Interviewer: The target is profilin from Streptomyces.

Target sequence: MRERWQKFMGQGDDFGDQYQRPGGQWSTKPGDEWQQYMDYYLMGSGAFSSGVILDFEGRTLATSYDIQVTEKEGYLLGALVDEPENLGTRSVRIGGNEYANLGHEVRTLYGSNGFNGFLAAKSRTALVACLYVEGQPRSDASNVLEKFVDFLVKKGL

Starting binder: MSEEMREIVREFFREGMAYYRSLHAKVGDDEDDEVSQANVVKFYAKRFFKEAGFLDELMDQLGVDNTDEFFDKFSDATEDIYEEVVEEFQ

Backbone model:
């Protein structure tokens, strides 16, 4: 374990005011900016256990790494966010989890599975989906997601 | 949690603090910053544990078998280490 860790850490070079991820890079690629926004604003809030940011094709732009959202799941979720008709009889799969009791408030789709739930909303260019668990109030989660989507929209994203 | 794992966690918290400070300077908003330093640092350490291949071992040592409980148990078990690292950055 320690030998593997030392090798992993030895690939990095600068820990000053710029930090590179283990495995060699803080990339300036667009996908890394999406990951930075997620890490700072969504996960930094403490309102969610997991999250993912997808493009409108359902491809992953950022992830909390503890959830695997397929392109099919992402695309279908995005369609529900756009057209919230007949939600009361629907369920949706996100990261292999089924959520029911779907509802829609303004631009945010939500649903639950017992005490766990999700919220999803679109910016101009991305679909943001967040999961909360028992102990994370939906109202707090909703407020955080709305502020984050507003932030993205202000940046033209 | 083993002493070896505790030292690895400490190094990740140091890296997470550097990351938080970089992000705050780059993307932070002084107007309405409800972002918690602790949440960013601890979540960031979890992500790097996964990428470095230590997440399964860490979850085993914490006694968790799913990621839903991970953050709370990780935070509870490592609060002393986190506090030590925060002191280093003051």
């Amino acid at each position: 374990m320690r030998e593997r860790w030392q090798k992993f850490m030895g690939q990095g070079d600068d820990f000053g005011d710029q930090y590179q991820r283990p495995g060699g890079q803080w990339s300036t690629k667009p996908g890394d900016e999406w990951q930075q926004y997620m890490d700072y604003y969504l996960m930094g809030s403490g309102a969610f256990s997991s999250g993912v940011i997808l493009d409108f094709e359902g491809r992953t732009l950022a992830t909390s790494y503890d959830i695997q959202v397929t392109e099919k799941e992402g695309y279908l979720l995005g369609a529900l966010v756009d057209e919230p008709e007949n939600l009361g009889t629907r369920s949706v799969r996100i990261g292999g989890n089924e959520y029911a009791n779907l509802g829609h408030e303004v631009r945010t789709l939500y649903g639950s599975n017992g005490f766990n739930g999700f919220l999803a909303a679109k910016s101009r260019t991305a679909l943001v989906a967040c999961l909360y668990v028992e102990g994370q109030p939906r109202s707090d989660a909703s407020n955080v997601l709305e502020k984050f989507v507003d932030f993205l929209v202000k940046k033209g994203l | 949690m083993s002493e070896e794992m505790r030292e690895i966690v400490r190094e990740f918290f140091r890296e997470g603090m550097a990351y938080y400070r970089s992000l705050h300077a780059k993307v932070g908003d002084d107007e309405d910053d409800e972002v918690s330093q602790a949440n960013v640092v601890k979540f960031y350490a979890k992500r790097f544990f996964k990428e470095a291949g230590f997440l399964d071992e860490l979850m085993d040592q914490l006694g968790v078998d799913n990621t839903d409980e991970f953050f709370d148990k990780f935070s509870d078990a490592t609060e002393d280490i986190y506090e030590e690292v925060v002191e280093e950055f003051q």

Designer: The structures, and whether an edit strengthens, weakens or preserves binding, are all computed rather than measured.

Interviewer: Take I8→S with R47→F. In the binder's first helix, I8 touches target M1 and W5; in its second, R47 meets target Q35 and Y65 and forms a salt bridge with D39. What affinity change is expected?

Designer: None to speak of, so the start remains the baseline. The binder shifts, S8 keeps only target W5, and F47 lies against Y65 and D66. Aromatic packing may offset the lost salt bridge.

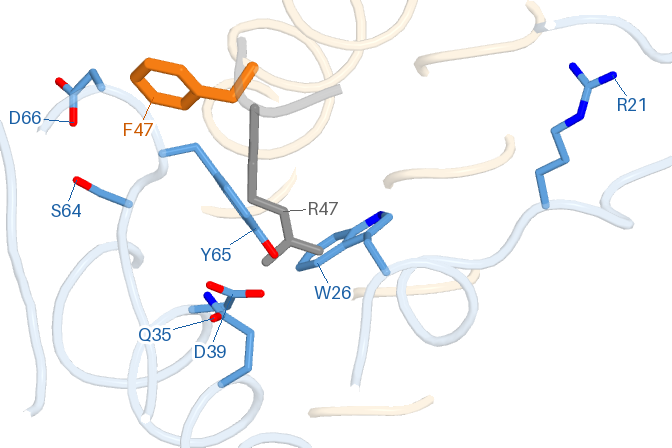
R47→F near target D39, Y65 and D66, with the old side chain gray, the new one orange and target residues blue. The close-ups each come from a single predicted structure, whose polar contacts are dashed; the text follows the consensus of the predictions, so the two can differ.

Interviewer: The binder's loop residue D33 hydrogen-bonds to target Y40. How does D33→F fare against the baseline?

Designer: Far better in the prediction, and it becomes the baseline. F33 nestles against target Y41, K147, F148 and F151, while binder D30 gains contacts nearby. This largely aromatic patch probably suits a nonpolar ring much better than a carboxylate.

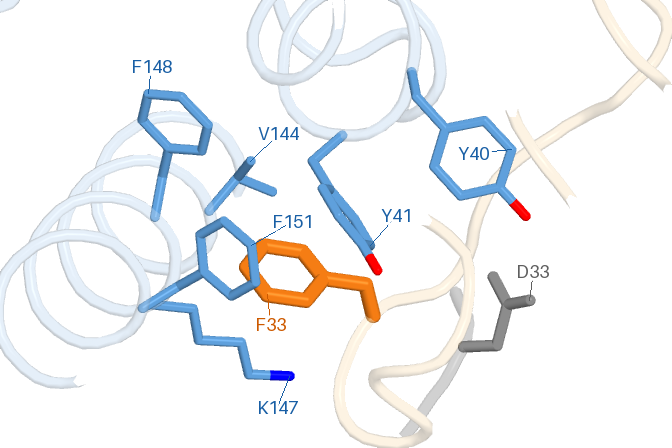
D33→F among target Y40, Y41, K147, F148 and F151.

Interviewer: Binder Y20, in the first helix, rests on target Y40, and F43, in the second, on target M43. Is Y20→L with F43→I likely to gain or lose affinity?

Designer: Likely to lose it, so neither edit stays. L20 still reaches target Y40, but I43 only grazes M43. The smaller side chains may cover this helix less well, though their effects can't be separated.

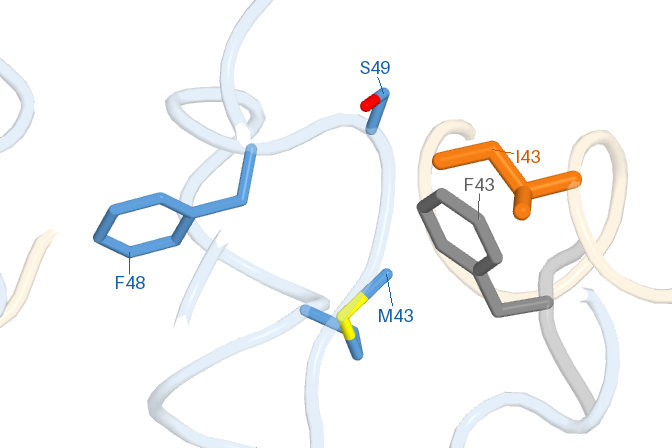
F43→I beside target M43, F48 and S49.

Interviewer: In the binder's third helix, F54 contacts target M1, R4 and W5. Suppose F54→L were introduced. What would happen to binding?

Designer: It is predicted to improve, and L54 joins the baseline. The leucine only brushes target M1 and R4, so the contacts don't explain the gain.

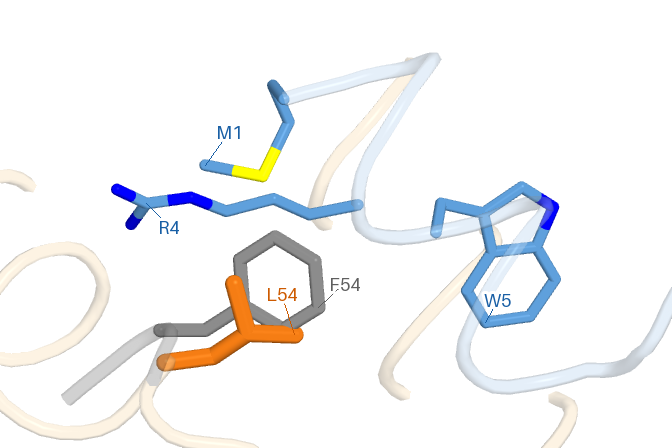
F54→L near target M1, R4 and W5.

Interviewer: Binder M5, in the first helix, hardly reaches target M1, while V40, in the second, sits on target Y40. What change is expected from M5→D with V40→H?

Designer: A large decrease in predicted affinity, so the baseline stands. D5 touches target M1; H40 meets target Y40 and G44 and hydrogen-bonds to the Y40 backbone. Removing water from these polar groups may cost more than their contacts repay.

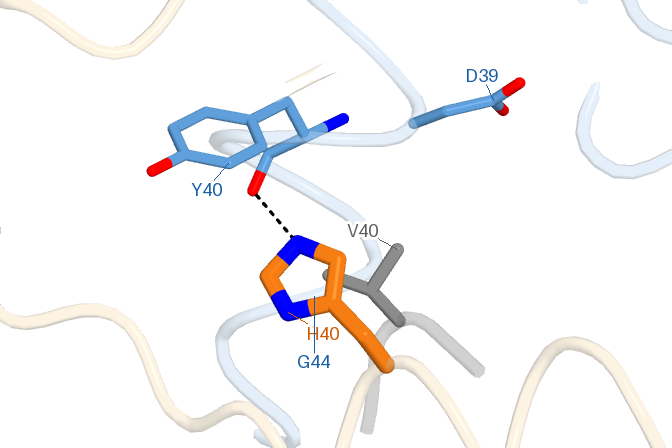
V40→H beside target D39, Y40 and G44.

Interviewer: The binder's first-helix E4 touches target M1, and F33 occupies the aromatic patch. How does the variant with E4→R and F33→R compare?

Designer: It is predicted to fare far worse and is dropped. The binder moves, R4 has no stable partner, and R33 retains only target Y41. Losing the ring's packing is a likely cause, though R4 may contribute.

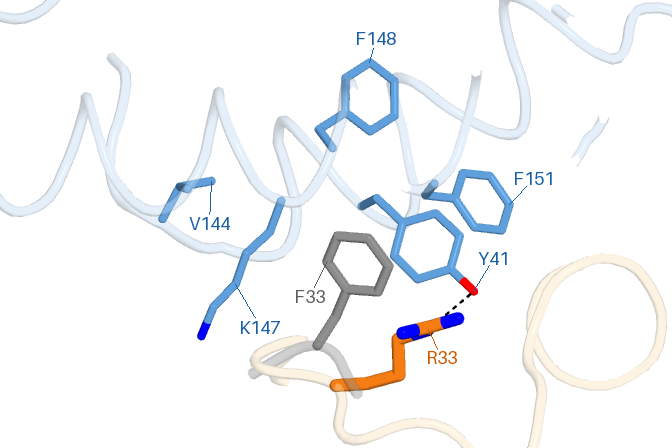
F33→R near target Y41, F148 and F151.

Interviewer: With F33 against target Y41, K147, F148 and F151, would F33→I alone gain or lose affinity?

Designer: A loss is predicted, so phenylalanine stays. In a shifted pose, I33 keeps those partners except F151. Being nonpolar seems insufficient without the ring's reach and flat shape.

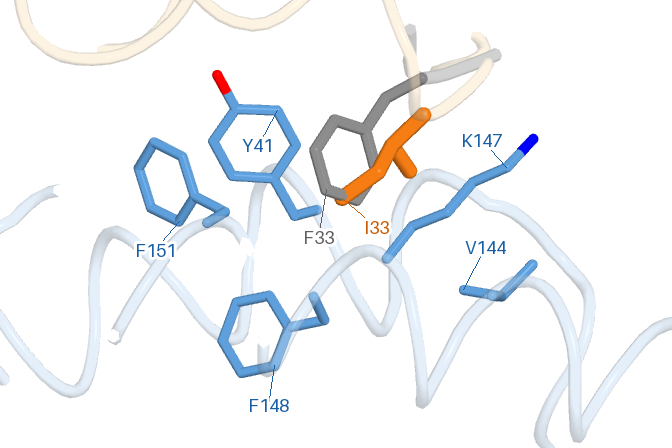
F33→I among target Y41, K147, F148 and F151.

Interviewer: Binder A52, in the second helix, touches target F8. What would A52→L do to binding?

Designer: Little, by the prediction, and alanine stays. L52 also meets just target F8, so the extra bulk apparently finds nothing more to grip.

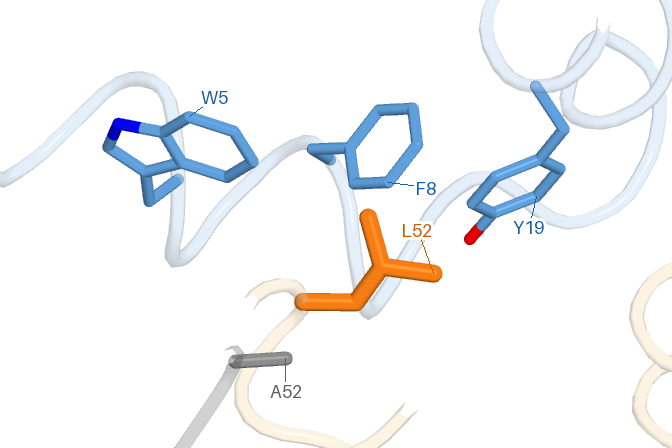
A52→L near target W5, F8 and Y19.

Interviewer: In the baseline's first helix, E11 lies against target W5, and F12 has no consistent partner. What is the expected affinity change for E11→Y with F12→Y?

Designer: Essentially none, and neither is kept. Y11 touches target M9 and Y12 touches F8, perhaps merely trading one modest patch of packing for another.

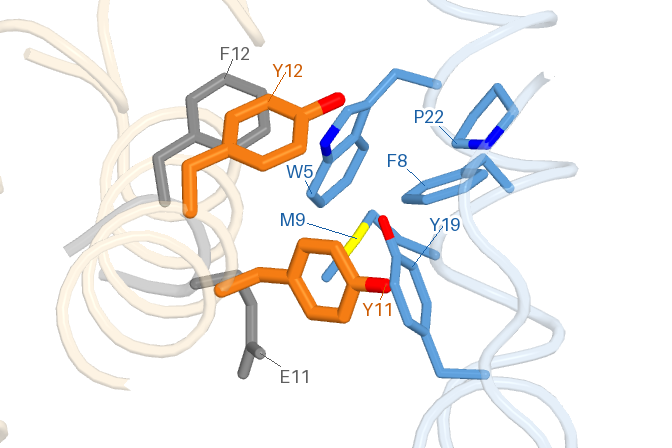
E11→Y and F12→Y beside target W5, F8 and M9.

Interviewer: Binder loop residue V35 contacts target Y40 and Y41, while F43 contacts target M43 and S64. How does V35→A with F43→W fare?

Designer: Worse, as modelled, so the baseline holds. A35 keeps only target Y40, and W43 meets M43 and S49. The binder shifts, and its F33 loses target F151. Trimming the loop residue, enlarging the ring, or both may unsettle the fit.

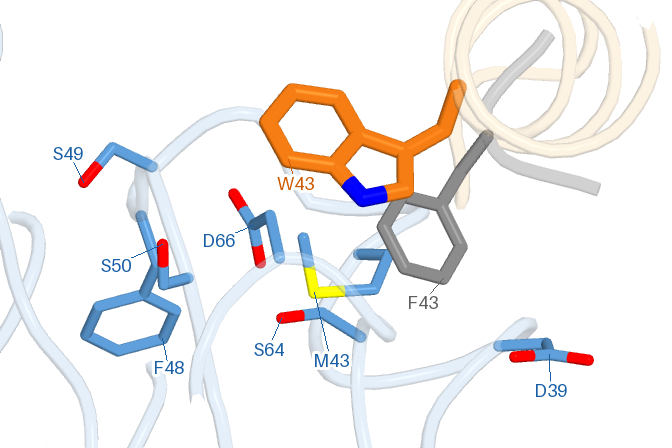
F43→W near target M43, S49 and S64.

Interviewer: The binder's first-helix E7 makes no lasting target contact, whereas F33 covers the aromatic patch. Is E7→V with F33→W likely to gain or lose affinity?

Designer: It is predicted to lose a great deal and is set aside. V7 remains unengaged, and W33 touches the same residues as phenylalanine, but binder D30 loses its backbone hydrogen bond to target Y41. The larger ring may strain the loop, or valine may weaken the helix.

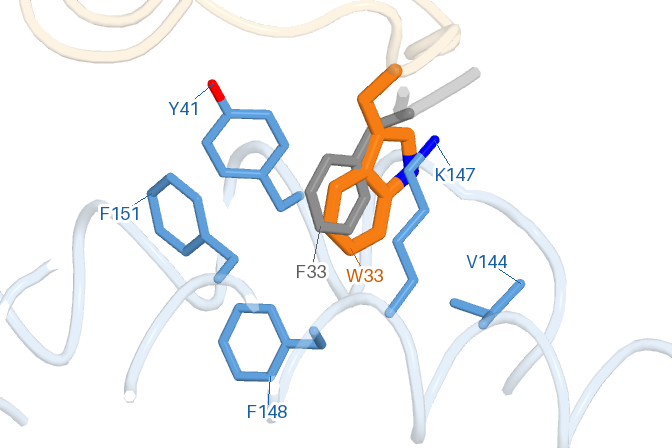
F33→W among target Y41, K147, F148 and F151.

Interviewer: In the binder's first helix, Y19 hydrogen-bonds to target D39. V27 touches target Y37 and Y40, and its backbone bonds to Y41. Suppose Y19→I and V27→F were introduced?

Designer: Predicted binding improves, making this the baseline. The pose changes, with I19 against target T28, K29 and P30. F27 keeps the backbone bond and spreads across target Q36, Y37, Y40 and Y41. That broader packing plausibly helps, though neither edit is tested alone.

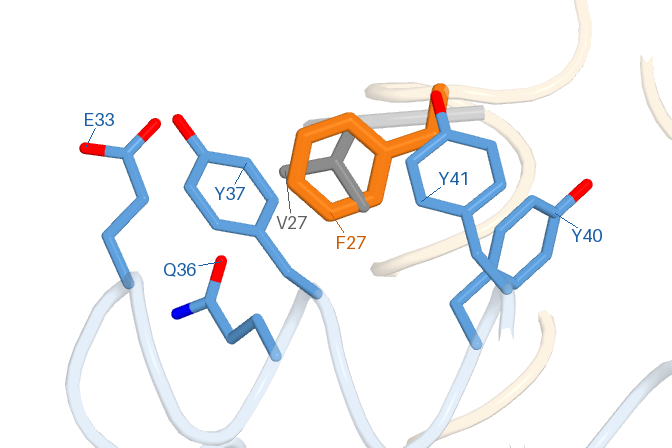
V27→F beside target Q36, Y37, Y40 and Y41.

Interviewer: With I19 now on target T28, K29 and P30, what affinity change is expected from I19→L?

Designer: Nothing appreciable, so I19 remains. Leucine reaches the same residues, suggesting that the branching of the side chain matters little here.

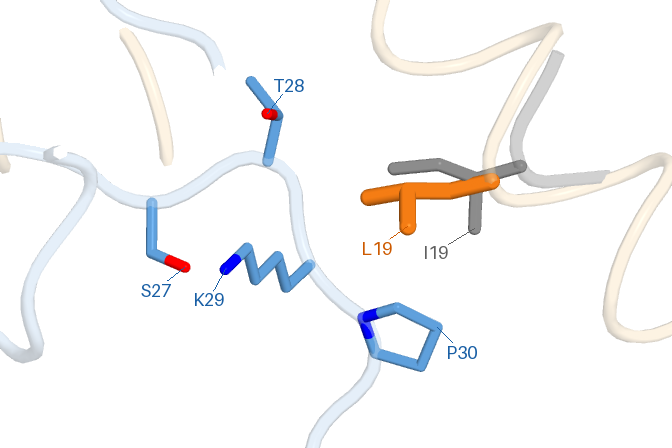
I19→L near target T28, K29 and P30.

Interviewer: I19→Y would replace that same isoleucine with the original tyrosine. How does it fare alongside K46→L, which removes the binder's second-helix salt bridge to target D66?

Designer: Better, the prediction says, and both are carried forward. Y19 regains its hydrogen bond to target D39. L46 settles on target Y65, joined by binder L55 and F70. This nonpolar cluster may outweigh the salt bridge, but the restored tyrosine could share the credit.

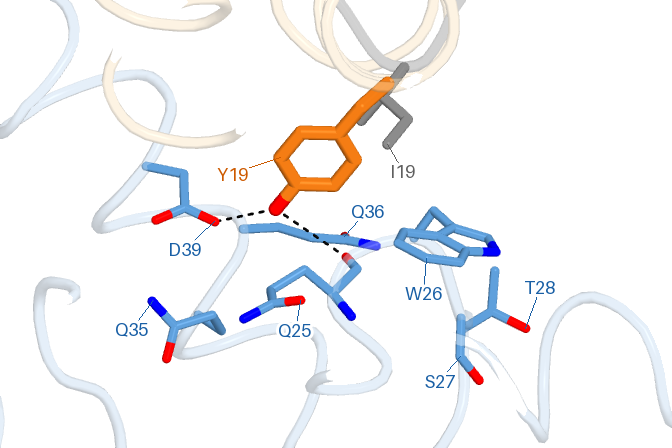
I19→Y near target W26, T28 and D39.

Interviewer: Binder I8 contacts target M1 and W5, and second-helix N39 contacts target G44. Would I8→V with N39→Q gain or lose affinity?

Designer: Likely neither; predicted affinity holds, and the baseline is unchanged. V8 meets target W5 and M9, and Q39 reaches G44 and G46. These conservative edits probably exchange contacts of similar worth.

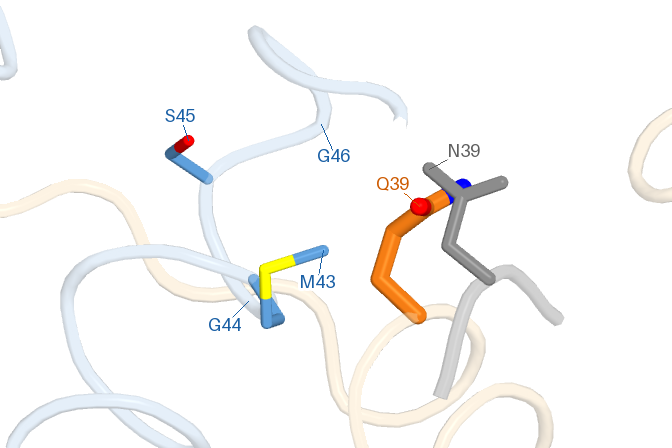
N39→Q beside target G44, S45 and G46.

Interviewer: The binder's first-helix L23 rests on target Q36 and Y40, and L46 on target Y65. What would happen with L23→Y and L46→Y?

Designer: Binding is predicted to weaken sharply, so both leucines stay. The tyrosines keep those partners, and Y46 adds hydrogen bonding to target D66. However, binder L55 loses target Y65, and binder D68 loses target N116 and V133. Either larger ring may push neighbouring contacts apart.

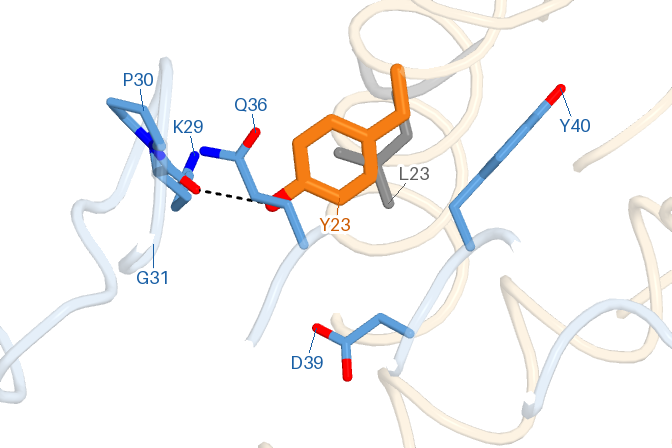
L23→Y near target Q36, D39 and Y40.

Interviewer: Which design comes out best overall?

Designer: The one carrying V27→F, D33→F, K46→L and F54→L. It is predicted to bind far better than the start, with a confidently modelled interface.

Its sequence: MSEEMREIVREFFREGMAYYRSLHAKFGDDEDFEVSQANVVKFYALRFFKEAGLLDELMDQLGVDNTDEFFDKFSDATEDIYEEVVEEFQ

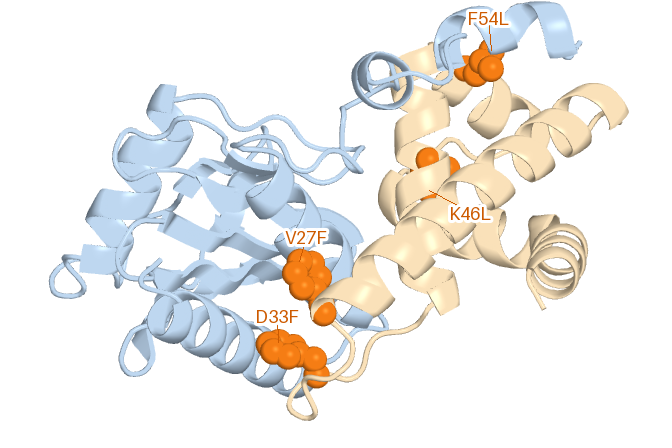
The whole final complex, with the target pale blue, the binder pale orange and side chains that differ from the start as orange spheres.

Interviewer: So what does this target want from a binder?

Designer: The predictions favor nonpolar side chains sized to fit its aromatic surfaces. The clearest case is binder F33 against target Y41, K147, F148 and F151. Aspartate and isoleucine do worse there, as do paired edits bringing arginine or tryptophan. Leucine is also preferred to phenylalanine at binder position 54, for no evident reason.

Evidence from paired edits supports binder F27, L23, Y20, V35 and V40 around target Y40, binder F43 on target M43, and binder L46 on target Y65. Binder positions 8, 11, 12, 39, 47 and 52 appear more tolerant.

The predictions discourage adding polar groups at binder positions 5 and 40 together, or tyrosines at 23 and 46 together. Both variants gain hydrogen bonds yet fare far worse, which suggests that fit matters more here than extra polar contacts.